Designing a nanobody against the ribonuclease P protein

The target is the ribonuclease P protein component from Chloroflexota: MRREQRLRHRKDFAAAYRQGRTQGNQFLVVRVRPNGTGVTRFGFVAGKIVGGAVVRNRVKRQLREAARSIPTAAGLDIVIGARKSSAAVDYRKLRQALAALIKRADAAPPGAGPSNGQEQA

The starting nanobody, numbered sequentially along its chain, is: QVQLQESGGGLVQAGGSLKLSCTASGLISHFHALGWFRQIARKKREFVASIIVQFDVPNYLDSVKGRFIISRDDAKNTLYLQMNSLKPEDTAVYYCAALEDVSFYDRAEFYDYWGQGTQVTVSS

A model of the two together, with the target as the first chain:
């Protein structure tokens, strides 16, 4: 994942927690916020309840790869938090869980389904 | 199992200040979020403030923003709520709570551990 596609600063994580649209399932919670740019950025959070450092790094790596593979709208800050149960599932299920949340948080690209809910000026 | 114990409640006149403390029997740095909730009579517990532990991000109920300050001391395993410019509608039992796993920080039903509560009464 390229450097410009990563959230790095505490202030940007803080903004996503304060202002972001939040969606969750048994594995993950995502927070989505427009960032005023043309580039979508990802932040990955895995707390100590997920496991030791090896487990947390594996889960974050899996989520980074899943995020790369799932189409997203431009210009969003997306913070992806791993819940405890995410450590016990394979990559395919983790990617499915993330894709579902990206859709529910309205972070998917326009065109697949949102046209029925849009009114064009 | 983590046990939480609130202190610092009491009677105060409108416009006054109180500082609540919540001491934990375990490491507060290991939670996703720490929070304060309040309950008036038989109503459900209302979110007041939380802190997202990893990023030290505070969040507040709109009606207390600018008047209340959440903070913590990890060395003492203690969460604080500084309450300034108190109003009669702030009268409630205040609870501290801890959320282990990533979830919704402002919804009481997701918090795992709770204190027994401390009464705050604001007289007009």
């Amino acid at each position: 994942m390229r450097r410009e596609q990563r959230l790095r600063h505490r202030k940007d994580f803080a903004a996503a927690y304060r202002q972001g649209r939040t969606q969750g399932n048994q594995f993950l919670v995502v927070r989505v916020r427009p960032n005023g740019t043309g580039v979508t950025r990802f932040g990955f959070v895995a707390g100590k309840i997920v496991g030791g450092a090896v487990v947390r790094n594996r889960v974050k790596r899996q989520l980074r790869e899943a995020a790369r593979s799932i189409p997203t709208a431009a210009g969003l800050d997306i913070v992806i938090g791993a819940r405890k149960s995410s450590a016990a599932v394979d990559y395919r299920k983790l990617r499915q869980a993330l894709a579902a949340l990206i859709k529910r948080a309205d972070a998917a690209p326009p065109g697949a389904g949102p046209s029925n809910g849009q009114e064009q000026a | 199992q983590v046990q939480l114990q609130e202190s610092g409640g009491g009677l105060v006149q409108a416009g006054g200040s109180l500082k609540l403390s919540c001491t934990a029997s375990g490491l507060i740095s290991h939670f996703h979020a720490l929070g304060w909730f309040r309950q008036i009579a038989r109503k459900k517990r209302e979110f007041v403030a939380s802190i997202i532990v990893q990023f030290d991000v505070p969040n507040y109920l709109d009606s207390v923003k600018g008047r209340f300050i959440i903070s913590r001391d990890d060395a003492k395993n203690t969460l604080y709520l500084q309450m300034n410019s108190l109003k009669p509608e702030d009268t409630a039992v205040y609870y501290c709570a801890a959320l282990e796993d990533v979830s919704f920080y402002d919804r009481a039903e997701f918090y795992d551990y709770w204190g027994q509560g401390t009464q705050v009464t604001v007289s007009s």

Every structure and every effect on binding described here is computed, not measured.

1. What does Y105W do in the binder's CDR3? The tyrosine lies against target Y17 and hydrogen-bonds to its backbone. The variant is a poorer predicted binder, so the starting design remains the current lead. Tryptophan loses the hydrogen bond and only grazes target Y17 and R31, which suggests that its larger ring fits badly here.

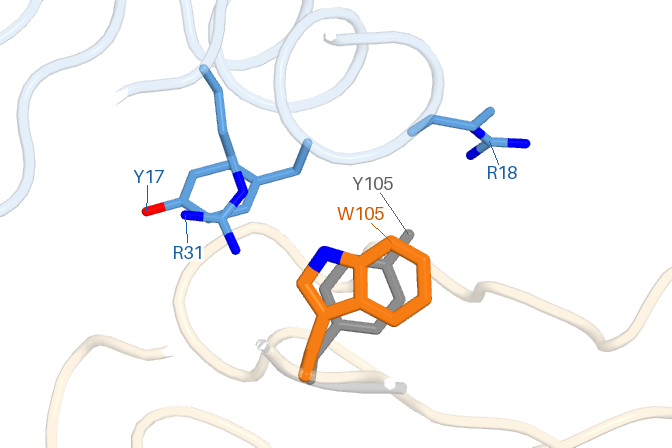
Y105W near target Y17, R18 and R31, with the old side chain gray, the new one orange and target residues blue. Here and below, any dashes link polar atoms that lie close in one sampled model; some don't hold up in repeat predictions, and the text doesn't count them.

2. How does V102W fare, also in CDR3? The valine sits against target strand residues V29, G81 and A82, with a backbone hydrogen bond to R83. The modelled interface deteriorates, and the edit is dropped. Tryptophan reaches target Y17 and V45 but leaves A82, and binder S103 loses its backbone bond to target R31. The bulky ring probably displaces the neighboring loop backbone.

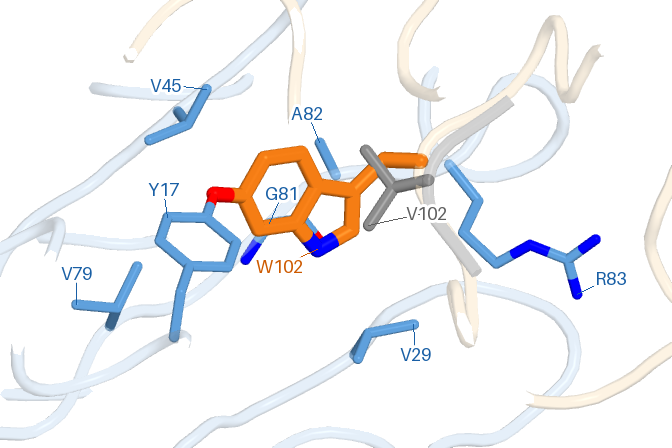
V102W among target Y17, V29, V45, G81 and R83.

3. What about V102I, at the same position beside target V29, G81 and A82? This variant ranks better and becomes the current lead. Isoleucine trades target A82 for V45 and keeps the backbone bond to R83, so one extra carbon seems to fill this hydrophobic patch more fully. Elsewhere, binder F104 picks up target A121, while binder D56 loses its salt bridge and backbone bond to target R10.

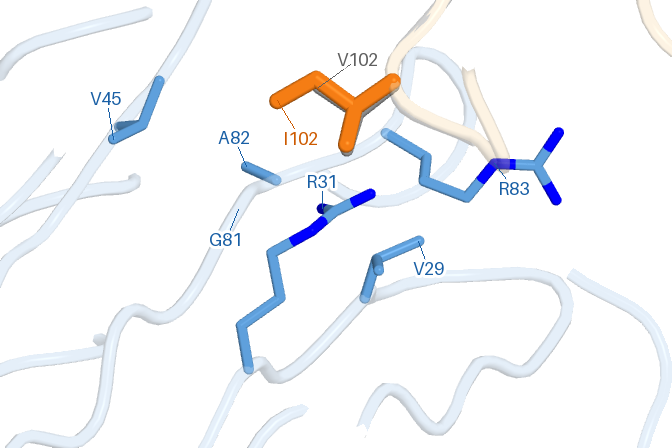
V102I beside target V29, V45, G81, A82 and R83.

4. What comes of the CDR3 pair E100N/Y105F? Binder E100 rests against target I49, and Y105 bonds to the backbone of target Y17. The ranking is essentially unchanged, and neither edit is kept. Asparagine still meets I49, while phenylalanine, lacking a hydroxyl, exchanges the hydrogen bond for packing against target Y17 and R31. Neither the charge nor the hydroxyl looks essential, though the two effects could cancel.

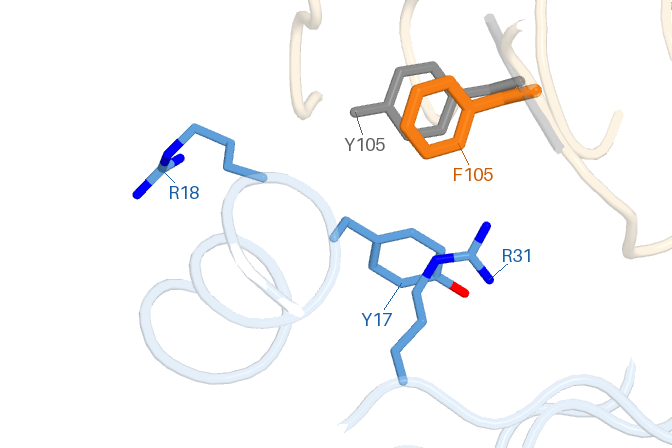
Y105F with target Y17, R18 and R31.

5. How does I52L/F110V compare with the current lead? I52 in CDR2 contacts target Y17, and F110 in CDR3 just brushes target A121. The pair ranks worse and is set aside. Leucine still meets Y17, valine has no lasting target contact, and binder I102 shifts from target V45 toward R83. The edits may alter how the loops are supported, but their effects cannot be separated.

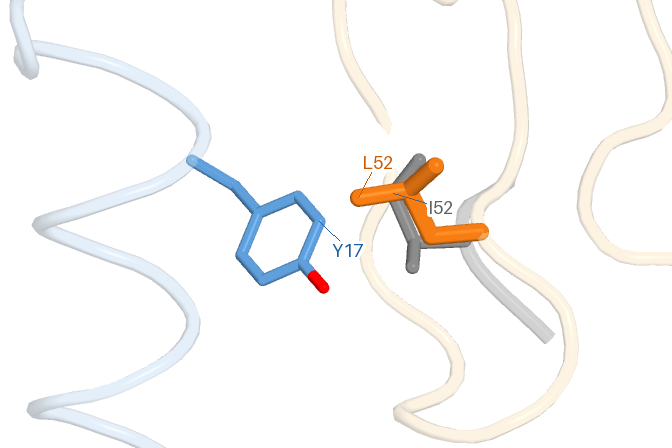
I52L next to target Y17.

6. What happens with P58D/Y105F? P58 in CDR2 lies at the fringe of target R18, and Y105 has its hydrogen bond to target Y17. The modelled interface improves, and both edits enter the current lead. Aspartate forms a salt bridge with R18, F105 lies against target R31, and binder F104 lets go of target A121. Since Y105F was part of a neutral pair in variant 4, the new charge pairing is the likelier cause, although P58D is not tested alone.

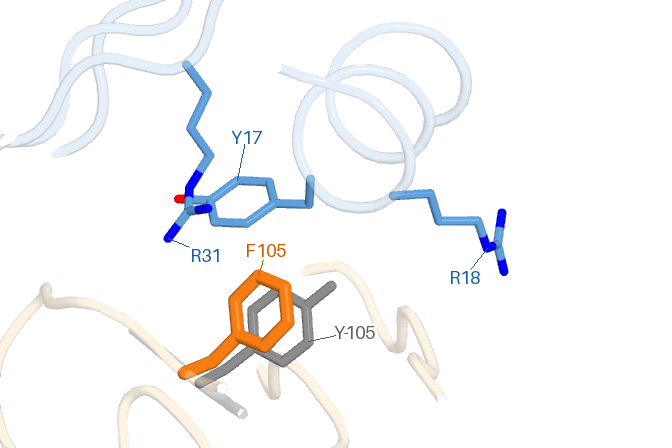
Y105F alongside target Y17, R18 and R31.

7. Where does S29D/S103A take the design? S29 in CDR1 has no persistent target contact, and S103 in CDR3 bonds through its backbone to target R31. The result is a better predicted binder, which takes over as the current lead. Alanine keeps the backbone bond and aspartate stays clear of the target, so contacts do not explain the gain. Added negative charge might suit this arginine-rich protein from a distance, but neither edit can be singled out.

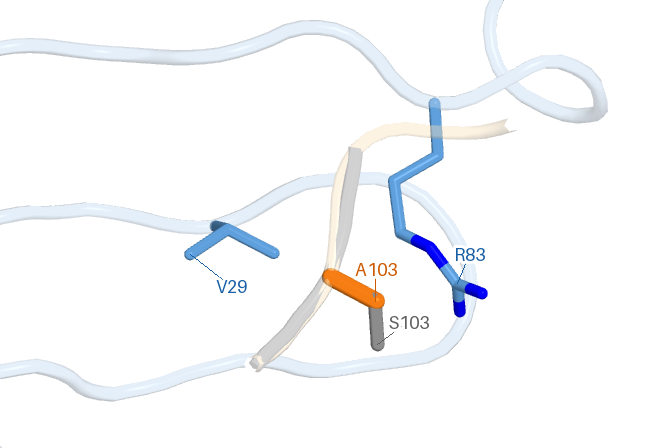
S103A near target V29 and R83.

8. What is the effect of I52V/I102V, which shortens two isoleucines? Binder I52 touches target Y17, while I102 covers target V29, V45 and G81. This variant ranks far worse and is discarded. V52 still reaches Y17, which binder F105 now also meets, but V102 gives up V45 for target A82 and R83. Removing a carbon at each site plausibly loosens the hydrophobic packing.

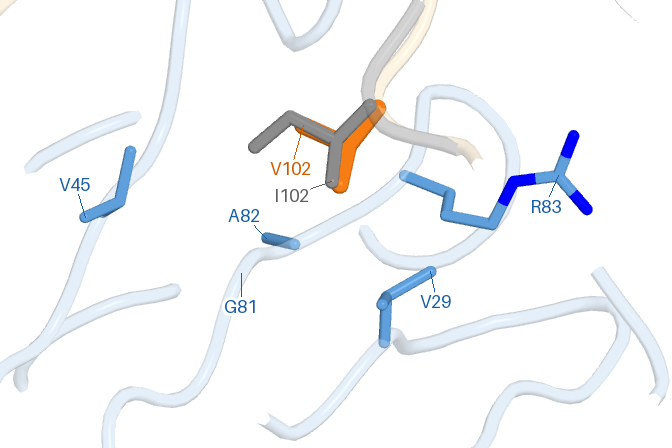
I102V with target V29, V45, G81, A82 and R83.

9. And I102V alone, changing only the residue over target V29, V45 and G81? It makes a poorer predicted binder, so isoleucine stays. Valine again exchanges V45 for A82, and binder F105 again gains target Y17. This mirrors variant 3 and supports the value of reaching V45. The steeper fall in variant 8 suggests that I52V carries a cost of its own.

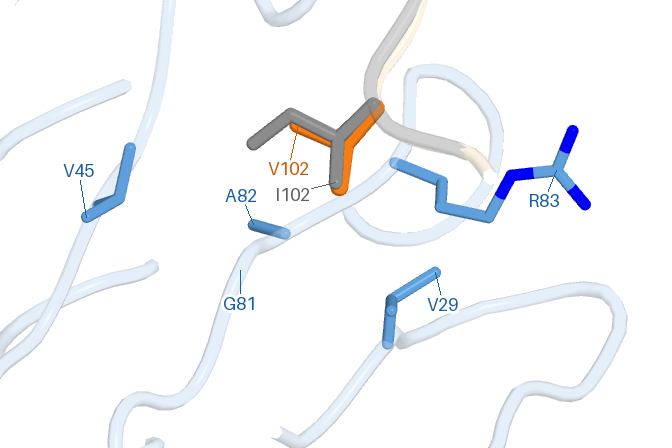
I102V against target V29, V45, G81, A82 and R83.

10. How does CDR2 respond to F55I/D58M? Binder F55 nestles against target F13, Y17 and V45 and makes a backbone bond to R10, while D58 pairs with target R18. The modelled interface deteriorates sharply, and both edits are rejected. Isoleucine keeps the three packing partners but not the R10 bond, and uncharged methionine only skims R18. Contacts shift widely: binder D29 gains a salt bridge to target K48, while binder I102 loses target V45. Losing an aromatic ring and a charge pair together probably unsettles the pose.

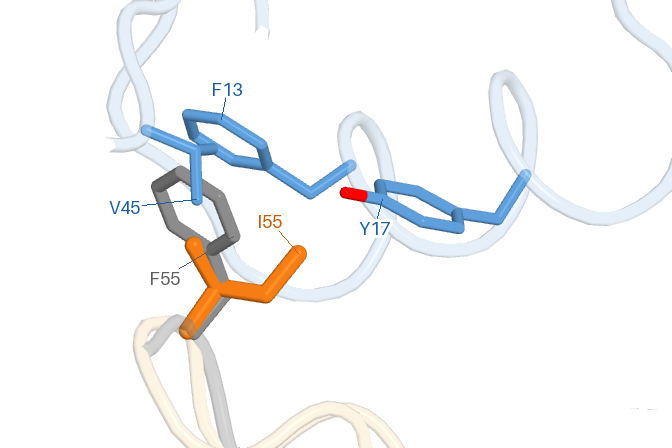
F55I with target F13, Y17 and V45, the old binder laid onto the new pose.

11. What follows from I102F/F104Y in CDR3? I102 occupies the target's V29, V45 and G81 patch, and F104 lies along target strand residues T22 and Q23. The design ranks much worse, leaving the current lead in place. F102 keeps its predecessor's contacts and adds target A82, while Y104 loses Q23. A rigid ring may crowd the patch, or the added hydroxyl may disturb the fit along the strand.

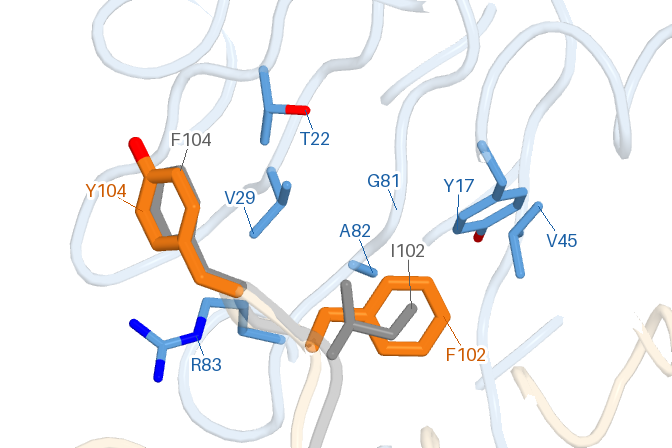
I102F and F104Y with target T22, V29, V45 and G81.

12. What if the same residues, over target V29, V45 and G81 and along T22 and Q23, become smaller through I102V/F104L? This is a far poorer predicted binder and is not retained. Valine loses V45 as before, and leucine holds T22 but not Q23. The drop exceeds that of I102V alone, so phenylalanine's broad, flat ring probably matters at position 104.

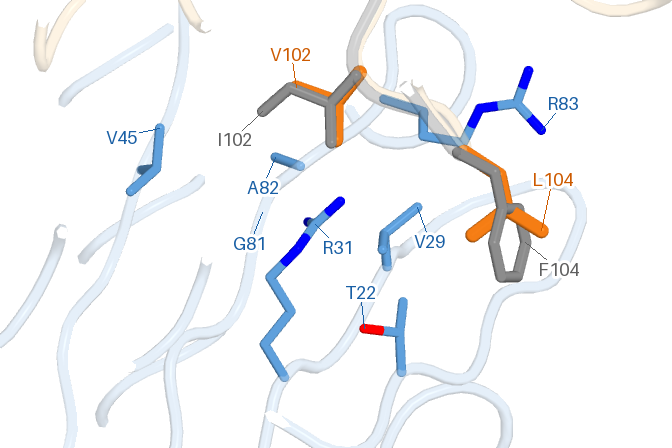
I102V and F104L with target T22, V29, V45 and G81.

13. How does H32F/V57I turn out? H32 in CDR1 leans on target Y17, and V57 in CDR2 touches target helix residues A14 and R18. The modelled interface deteriorates, and the current lead stands. F32 keeps Y17, while I57 adds target F13 and Y17 but leaves R18. Binder F105 also moves onto Y17, and F104 loses target Q23. Extra bulk around Y17 may nudge the binder out of place, though either edit could be responsible.

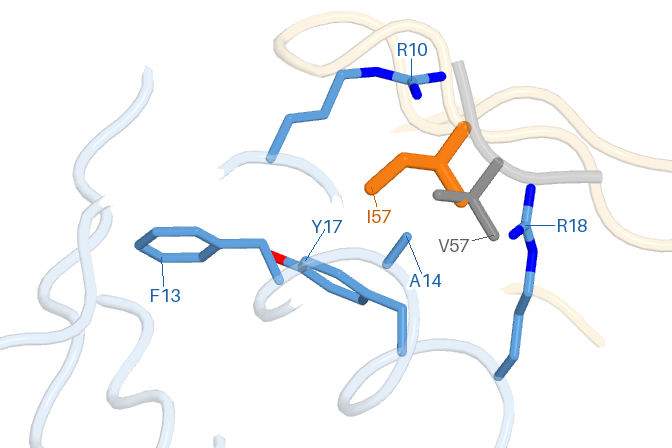
V57I beside target F13, A14, Y17 and R18.

14. What does Q54V change in CDR2? The glutamine makes only glancing contact with target R10 and V45. The variant ranks worse, so glutamine remains. Valine retains just the faint touch on V45, a small change that explains little. A flexible polar side chain may suit this edge better than a branched hydrophobic one.

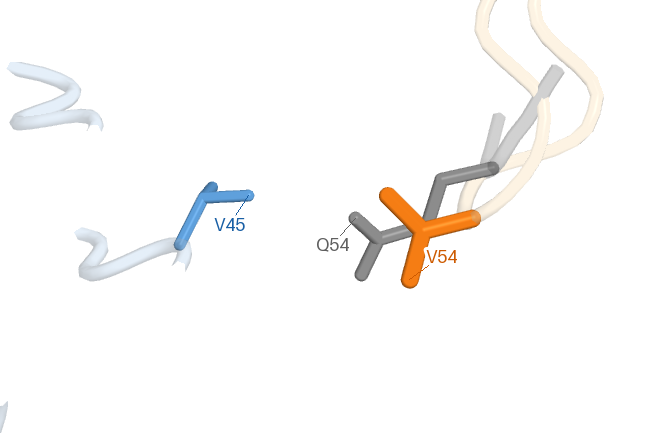
Q54V near target V45.

15. What results from I102W/A103G? Binder I102 covers target V29, V45 and G81, and it and A103 make backbone bonds to target R83 and R31, respectively. The pair ranks far worse and is abandoned. No reliable binding arrangement emerges, so new contacts cannot be described. Tryptophan already fared poorly here in variant 2, and glycine may also make the loop too flexible.

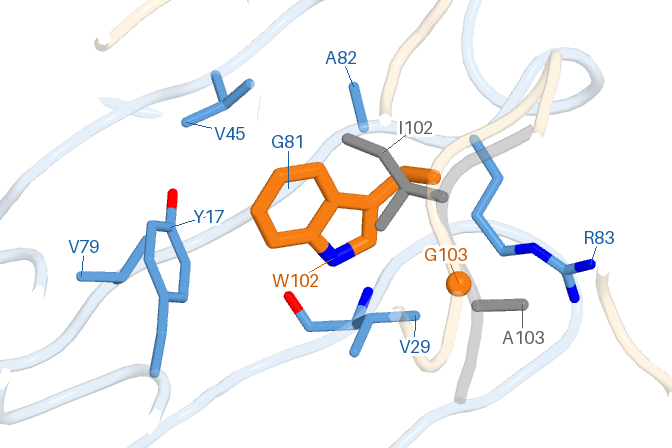
I102W and A103G with target Y17, V29, V45, G81 and R83.

16. How does I102L/A103L perform at these two positions, which contact the target's V29, V45 and G81 patch and bond to R83 and R31? The modelled interface deteriorates greatly, and neither edit is adopted. L102 loses V29 and the R83 backbone bond, while L103 keeps the R31 bond and presses against R83. Binder D101, F104 and F105 lose packing with target K84, Q23 and R31, respectively. Different branching at 102, more bulk at 103, or both seem to lever CDR3 away.

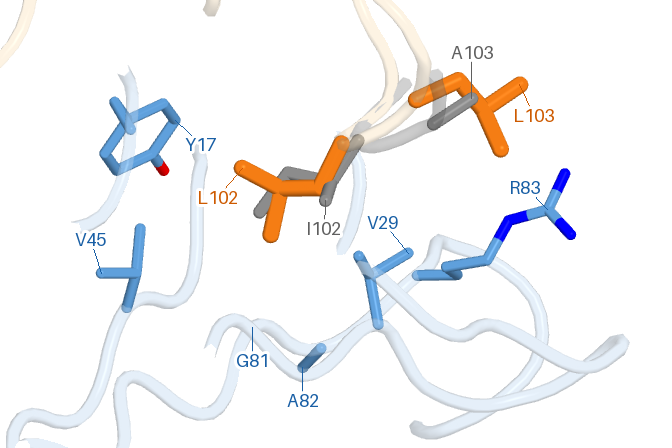
I102L and A103L with target V29, V45, G81, A82 and R83.

The best design overall is variant 7, which carries S29D/P58D/V102I/S103A/Y105F. It has a confidently modelled interface and is a far better predicted binder than the start.

Its sequence is: QVQLQESGGGLVQAGGSLKLSCTASGLIDHFHALGWFRQIARKKREFVASIIVQFDVDNYLDSVKGRFIISRDDAKNTLYLQMNSLKPEDTAVYYCAALEDIAFFDRAEFYDYWGQGTQVTVSS

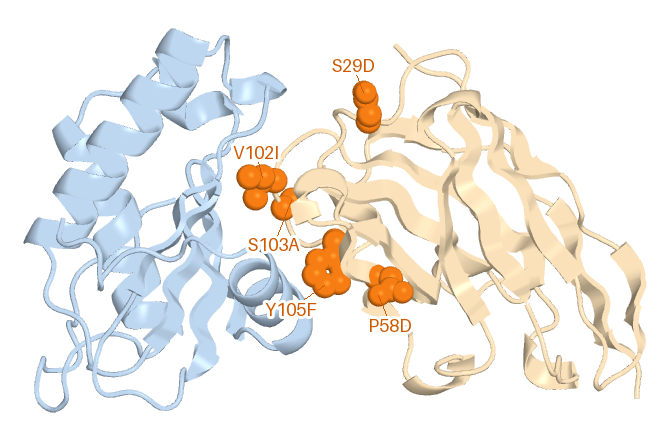
The final complex, with the target pale blue, the binder pale orange and side chains that differ from the start as orange spheres.

The predictions favor a binder whose CDR3 fits closely against the target's strands. The clearest preference is isoleucine at binder position 102, spanning target V29, V45 and G81, with the backbone bonds from 102 to target R83 and from 103 to target R31 intact. Around it, the best design has a small alanine at 103 and phenylalanines at 104, along target T22 and Q23, and at 105, against R31. Binder D101 adds a salt bridge to target R83 and a hydrogen bond to the K84 backbone, though it is never varied.

At the target's helix, the predictions favor keeping binder H32, I52 and F55 around target Y17, V57 beside A14, a polar Q54 at the edge, and an aspartate at 58 to pair with target R18. Much of this rests on paired edits and is less certain. The predictions argue against tryptophan at 102 or 105, valine at 102 or 54, and edits that pull CDR3 off the strands. Here, matching shape and charge appears to count for more than adding hydrophobic bulk.